Substitutions in a minibinder designed against a CVNH domain-containing protein

The target was a CVNH domain-containing protein from leotiomyceta, or possibly one domain of it: MKTTFTSVFAATAALASTASAFSITNCVTGQYKNFGEAGNKKCQNFNAGNSLTYDSNKGLTLRAFQGTDCQGASFTTTVQNACQGAPFTVLSVIAN

The starting design was an 82-residue minibinder: GLHYDETVDITLPEYSLEANEKRIKEMEEIVKKYKGKTVLVRIRYVDKNGNLLPPKEQLILVRVKPDGIGEYTQLIPPPPLQ

Predicted structure:
Amino acid sequence: MKTTFTSVFAATAALASTASAFSITNCVTGQYKNFGEAGNKKCQNFNAGNSLTYDSNKGLTLRAFQGTDCQGASFTTTVQNACQGAPFTVLSVIAN
Amino acid sequence: GLHYDETVDITLPEYSLEANEKRIKEMEEIVKKYKGKTVLVRIRYVDKNGNLLPPKEQLILVRVKPDGIGEYTQLIPPPPLQ
């Protein structure tokens, strides 16, 4: 008797708690991170590269930094949902 | 009012890894040259035949501090999907 093929249900990762969150995608590598609502207004270390997308459910302004810990040169943008070129490689971000 | 001291026009090949690196090098040269100034930078992307690619340009306001640290702001027309 065999049978088996039990469907292994893969839980689809749901992003239900992202209603006020912000996220970044590195457009070159595809690396993505959602920083959640708790990440708003706090510096987030993340290699967003030199071309990135930004999405903020609250419509916050992104400030992206050349150094970690939001140090060094900065790039300010309100553009969302499209890859945009940064003037340097971005190593940290904050959405204010 | 938008205020700037200088304008710089940059033309780059199609958006690509090479274009990203060239954009970064161009921005590094701007902050070296224009310490203490505000520069309006227009970047246009072209295909191999020289035709402009959408979007037609990227517009960046660069405030260069006296110590050479750049503060860059992407200036864009209000997009329909802001």

The site combined a strand with neighboring loops. Strand 4 of the binder paired with target S74 and T76 through backbone hydrogen bonds, while helix 1 lay against target V28, N50 and the loop from G85 to F88. All structures and binding effects here were computed rather than measured, and may be mistaken. Each candidate was built from, and compared with, the best design so far, called the baseline. Substitutions always refer to the binder.

The first candidate combined R23M in helix 1 with I69T in strand 4. R23 had hydrogen-bonded to the backbone of target N50 and A86 and touched G85, and I69 had rested on target A73. Taken together, the substitutions appeared to favor predicted binding strongly. M23 now met target P87, T69 touched target G72 and A73, and binder N20 took over the contacts that R23 had left. Methionine may have suited the nonpolar proline ring, but neither substitution could be credited separately. Both were carried forward in the new baseline.

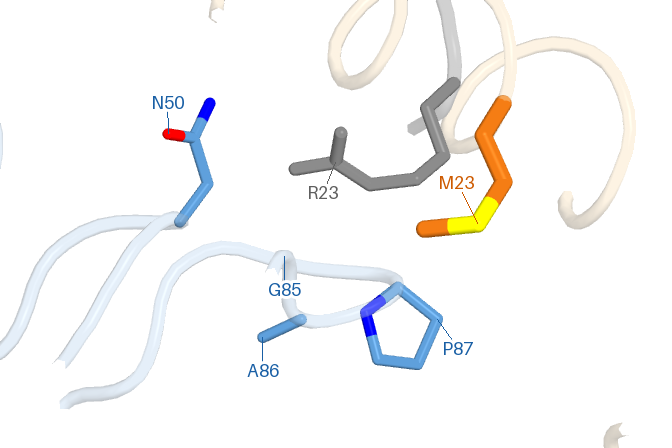
R23M is shown with the old side chain in gray, the new one in orange, and target N50, G85, A86 and P87 in blue. These views use one predicted model apiece and draw its polar contacts as dashes; the description keeps to bonds found in a majority of the models.

N20Q lengthened the helix 1 residue that now bonded to the backbone of target N50 and A86 and touched G85. Introducing it gave a steep decline in predicted binding. Q20 merely rested against target N50, and the salt bridge from binder E71 to target R63 disappeared, as did the hydrogen bond from binder Q74 to target T77. The extra methylene probably put the amide out of register with the target backbone.

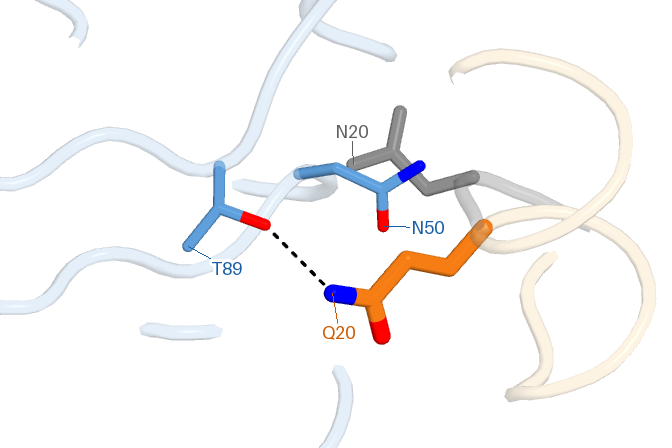
N20Q is shown with target N50 and T89, with the old binder laid onto the new pose.

The next candidate paired M27Y in helix 1 with L81N in the C-terminal loop. M27 had touched target P87, and L81 target C83. The pair was a large loss for predicted binding, and the binder could no longer be placed reliably on the target. A bulky ring near the proline or a polar group near the cysteine could have been responsible.

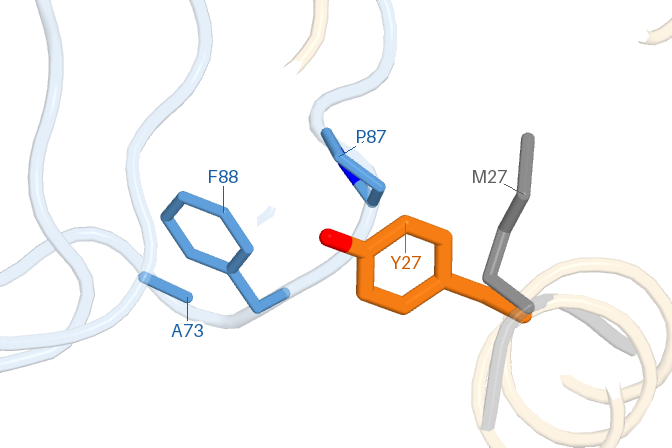
M27Y is shown with target A73, P87 and F88, with the variant laid onto the earlier design's pose.

Q74M altered a strand 4 residue that had lain against target F75 and T77, paired with the backbone of T76, and hydrogen-bonded to T77 and Q84. Taken on its own, it appeared to disfavor modelled binding strongly. No dependable arrangement of the complex emerged. Methionine has about the reach of glutamine but lacks its amide, which suggested that the polar contacts mattered.

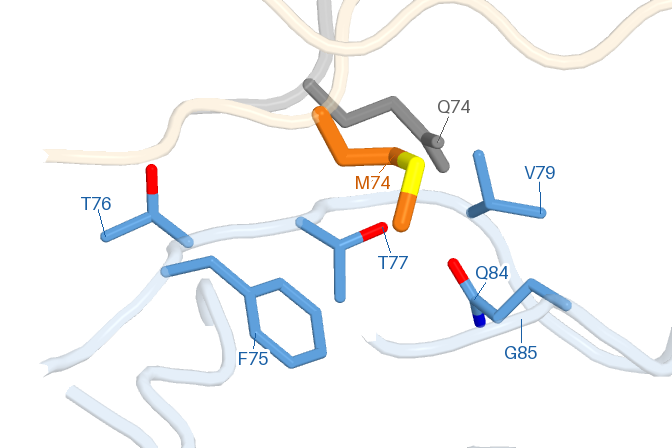
Q74M is shown with target F75, T76, T77, V79, Q84 and G85.

Y72F and Q74V were then combined in strand 4. Y72 had paired with the backbone of target S74 and T76 and nestled against S74, F75, P87 and F88, while Q74 had bonded to target T76, T77 and Q84. Introducing both brought a sharp fall in predicted binding and left the binder's position uncertain. Valine could not replace the glutamine amide, which may have been enough to explain the result, so the value of the tyrosine hydroxyl remained unknown.

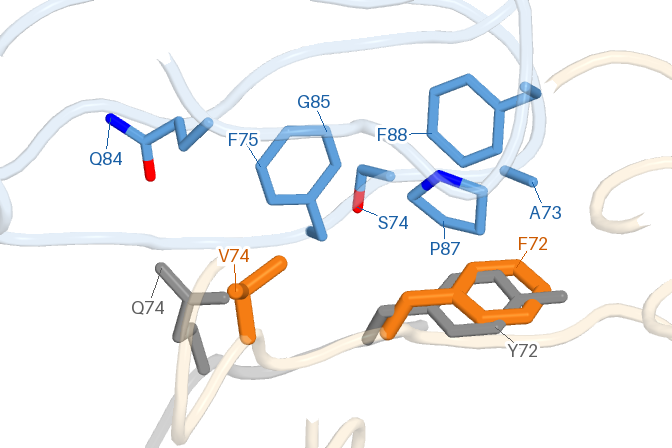
Y72F and Q74V are shown with target A73, S74, F75, Q84, G85, P87 and F88.

L81S replaced the loop leucine that had leaned on target C83. It was a large loss for computed binding. S81 made no lasting contact and the binder shifted. Its Y15 exchanged a hydrogen bond to target G85 for contacts with S51 and C83, and its N20 lost hold of target N50 and G85. The leucine had probably served as a nonpolar anchor, consistent with the earlier candidate containing L81N.

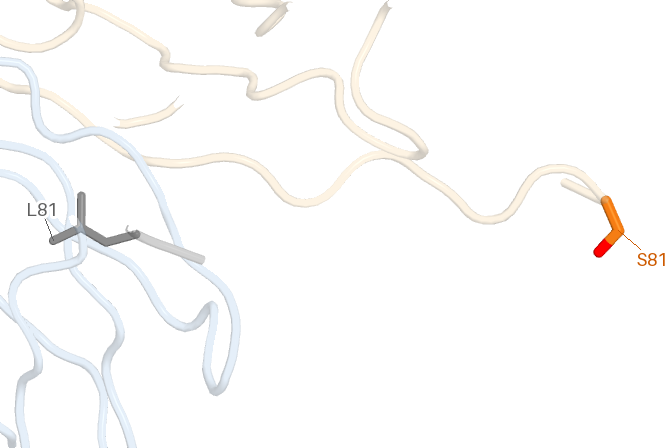
L81S is shown with the old binder laid onto the new pose and no target residue close enough to draw.

I24Y changed a helix 1 residue that had sat against target N50, P87 and F88. By itself, it appeared highly unfavorable to predicted binding. The modelled complex was too uncertain to reveal new contacts, but tyrosine may have been too large for the space between the helix and the target loops.

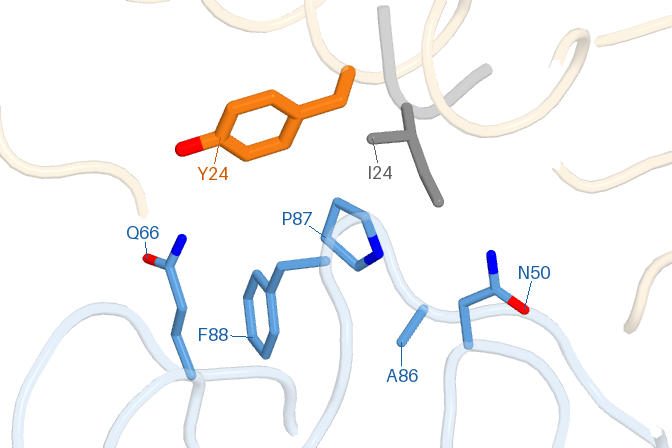
I24Y is shown with target N50, Q66, A86, P87 and F88.

G70H and Q74N came next, both in strand 4. G70 had paired with the backbone of target S74, and Q74 with that of target T76 while also bonding to T77 and Q84. Making both substitutions produced a large decline in expected binding, with no well-defined placement. Histidine may have crowded the paired strands, or the shorter amide of asparagine may have fallen short of its partners.

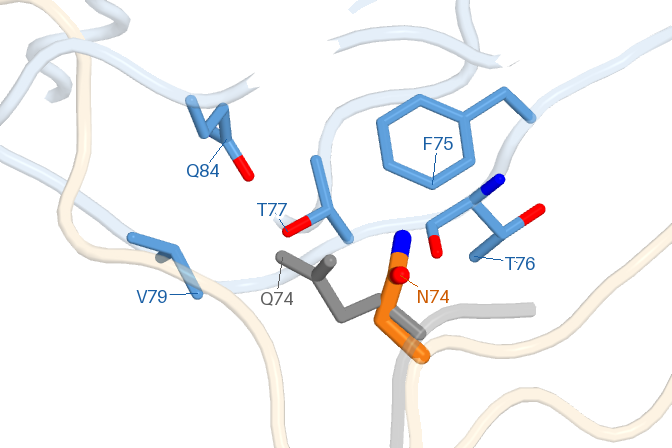
Q74N is shown with target F75, T76, T77, V79 and Q84, with the variant laid onto the earlier design's pose.

Q74L put a branched hydrocarbon in place of the glutamine that had contacted target F75, T76, T77 and Q84. It was a heavy loss for predicted binding, and no trustworthy contacts could be assigned. Together with Q74M, it suggested that nonpolar bulk could not make up for the hydrogen bonds of the amide.

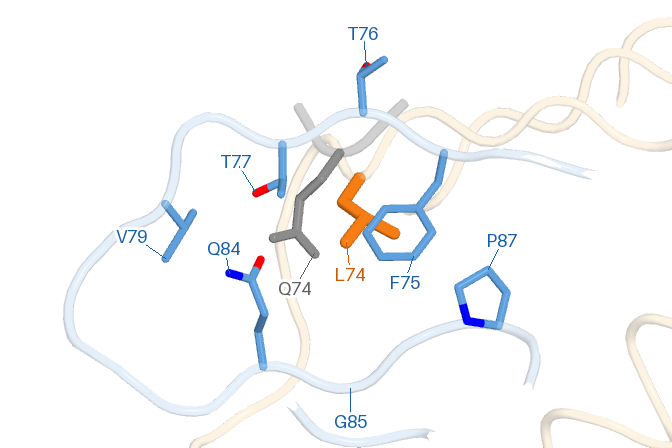
Q74L is shown with target F75, T76, T77, V79, Q84, G85 and P87.

Another candidate joined Y15F, in a loop, to I24V in helix 1. Y15 had hydrogen-bonded to the backbone of target G85, and I24 had touched target N50, P87 and F88. Taken together, they appeared roughly binding-neutral in the prediction. F15 had no persistent partner, while V24 kept target P87 and F88 but lost N50. The tyrosine hydroxyl and the extra carbon of isoleucine seemed dispensable, although opposing effects could have cancelled. Neither substitution was carried forward.

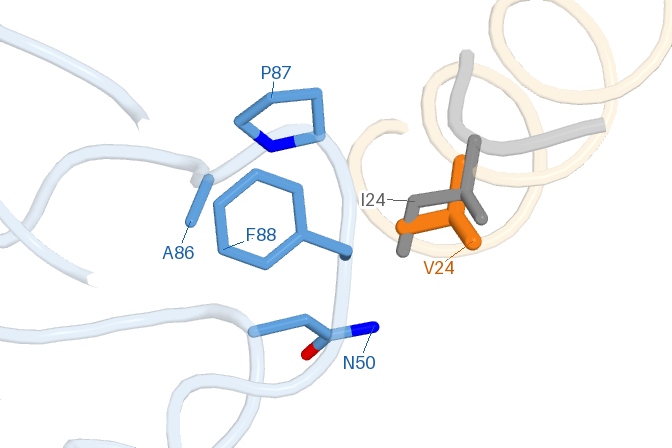
I24V is shown with target N50, A86, P87 and F88.

I24M and Y72S altered residues that had approached target P87 and F88 from helix 1 and strand 4, with Y72 also covering target F75. Introducing them lowered predicted binding greatly, and the way the proteins met was left unresolved. Serine probably left the nonpolar patch poorly covered, though the longer, more flexible methionine may also have contributed.

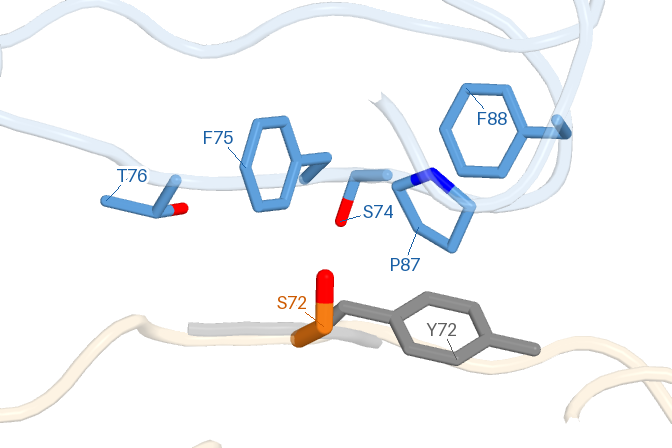
Y72S is shown with target S74, F75, T76, P87 and F88, with the variant laid onto the earlier design's pose.

N20E placed an acid in helix 1 where asparagine had bonded to the backbone of target N50 and A86. It was a major loss for modelled binding and yielded no reliable complex. Glutamate shares the extra length of glutamine and, when charged, has no side-chain hydrogen bond donor. Both results at this position pointed to a preference for a short, neutral amide.

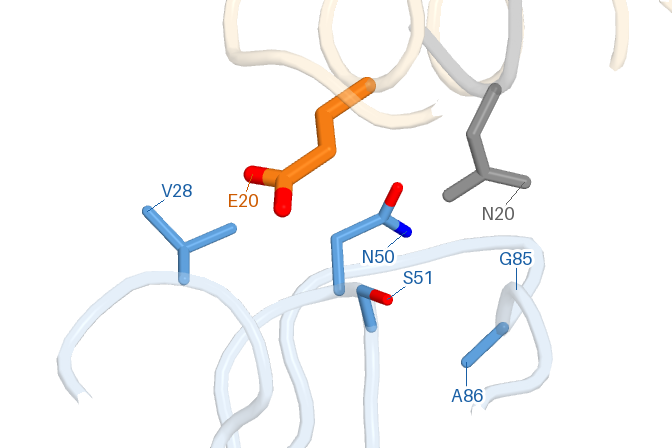
N20E is shown with target V28, N50, S51, G85 and A86.

Y72A and T73N changed neighbors in strand 4. Y72 had lain against target S74, F75, P87 and F88, and T73 against target T76. As a pair, they appeared to weaken predicted binding severely, and the binder had no clear placement. Alanine removed the aromatic ring, while asparagine is less inclined than threonine to form a strand, so either could have undermined this part of the interface.

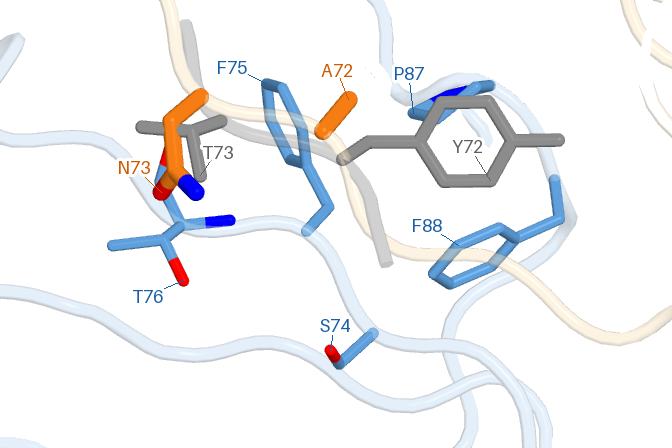
Y72A and T73N are shown with target S74, F75, T76, P87 and F88, with the variant laid onto the earlier design's pose.

I24T in helix 1 was combined with P77A in the loop after strand 4. I24 had contacted target N50, P87 and F88, and P77 target V79. Introducing the two gave a large drop in computed binding. T24 retained only target P87, A77 just grazed target V79, and binder Y15 lost its bond to target G85. Since the similarly sized valine had been tolerated at position 24, the likelier causes were the polarity of threonine, the loss of the proline, or both.

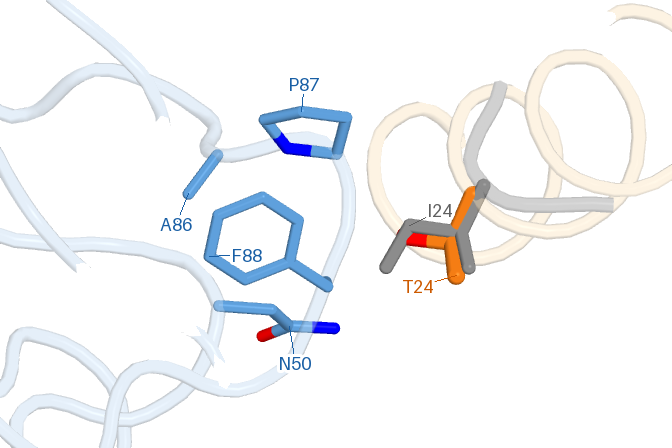
I24T is shown with target N50, A86, P87 and F88.

K22L replaced a helix 1 lysine that had made no regular contact with the target. It was a gain for predicted binding. L22 likewise had no consistent target partner, but binder E21 gained a hydrogen bond to target N50, and binder I24 lost contact with target F88. These contacts did not clearly explain the gain, though leucine may have steadied or slightly repositioned the helix. K22L joined R23M and I69T in the baseline.

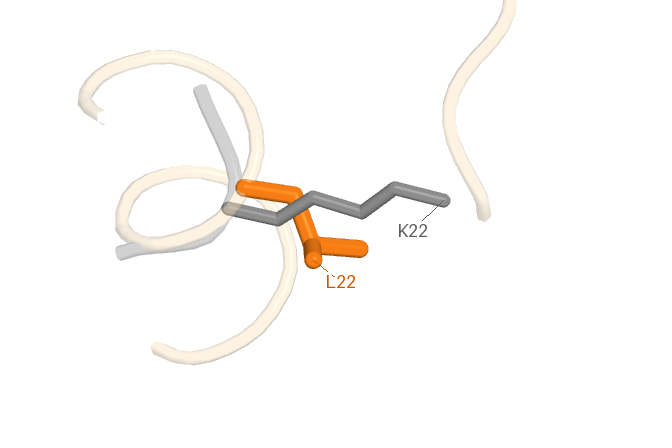
K22L is shown with no target residue close enough to draw.

E71Y exchanged the strand 4 glutamate that had formed a salt bridge with target R63. Taken alone, it appeared to disfavor predicted binding strongly, and the geometry of the complex became doubtful. A neutral ring could not supply the opposite charge to arginine, which suggested that the salt bridge had helped to align the strands.

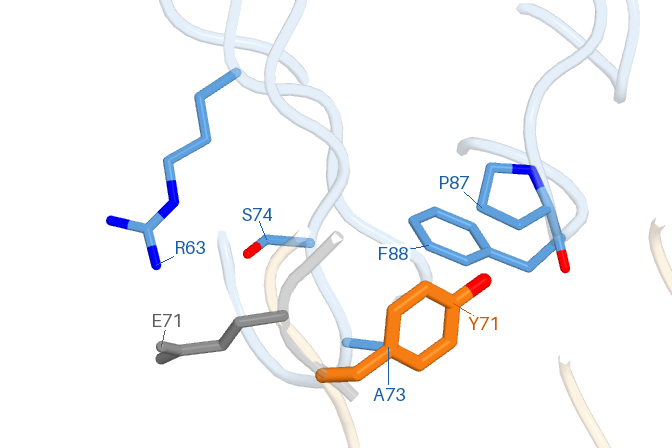
E71Y is shown with target R63, A73, S74, P87 and F88, with the variant laid onto the earlier design's pose.

I24F in helix 1 was paired with Y72E in strand 4. In this baseline I24 had touched target N50 and P87, and Y72 had covered target S74, F75, P87 and F88. Introducing both led to a steep decline in expected binding, without a dependable model of the contacts. Phenylalanine may have crowded the loops, as proposed for I24Y, and glutamate would have brought a charge to a largely nonpolar patch. Their effects could not be separated.

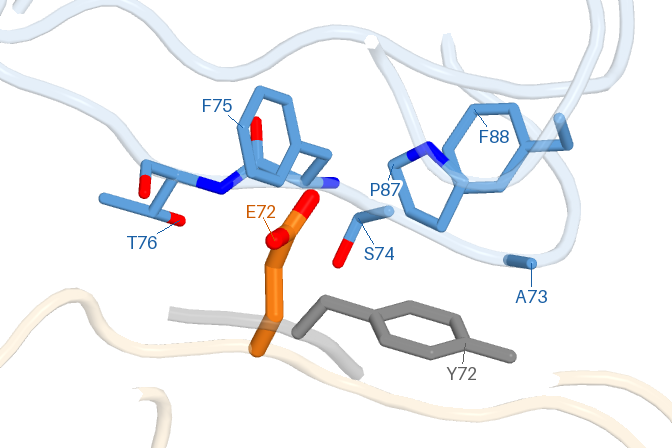
Y72E is shown with target A73, S74, F75, T76, P87 and F88, with the variant laid onto the earlier design's pose.

The best design overall carried K22L, R23M and I69T. Its interface was modelled with confidence, and it was predicted to bind far better than the starting design.

Its sequence was: GLHYDETVDITLPEYSLEANELMIKEMEEIVKKYKGKTVLVRIRYVDKNGNLLPPKEQLILVRVKPDGTGEYTQLIPPPPLQ

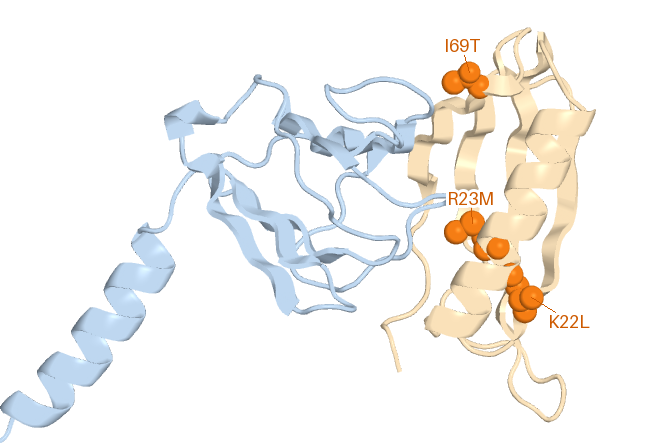
The whole final complex is shown with the target in pale blue, the binder in pale orange, and the side chains that differ from the start as orange spheres.

The predictions favored a binder whose strand paired with target S74 and T76 through G70, Y72 and Q74. Along that strand, single substitutions supported an acid at position 71, facing target R63, and glutamine at 74, reaching target T77 and Q84. Tyrosine at 72, over target F75, P87 and F88, also seemed worth keeping, as did binder M27, G70, T73 and P77, although each was changed only alongside another residue.

In helix 1, the predictions favored the short amide of N20 against the target backbone, a compact nonpolar residue such as isoleucine or valine at 24, and leucine over lysine at 22, outside the contact surface. Methionine at 23 and threonine at 69 were favored as a pair, and leucine at 81 was preferred beside target C83. The changes to avoid, on this computed evidence, were longer side chains at 20, aromatic rings at 24, loss of the charge at 71, nonpolar replacements at 74, small polar residues at 81 and, less certainly, small or charged residues at 72.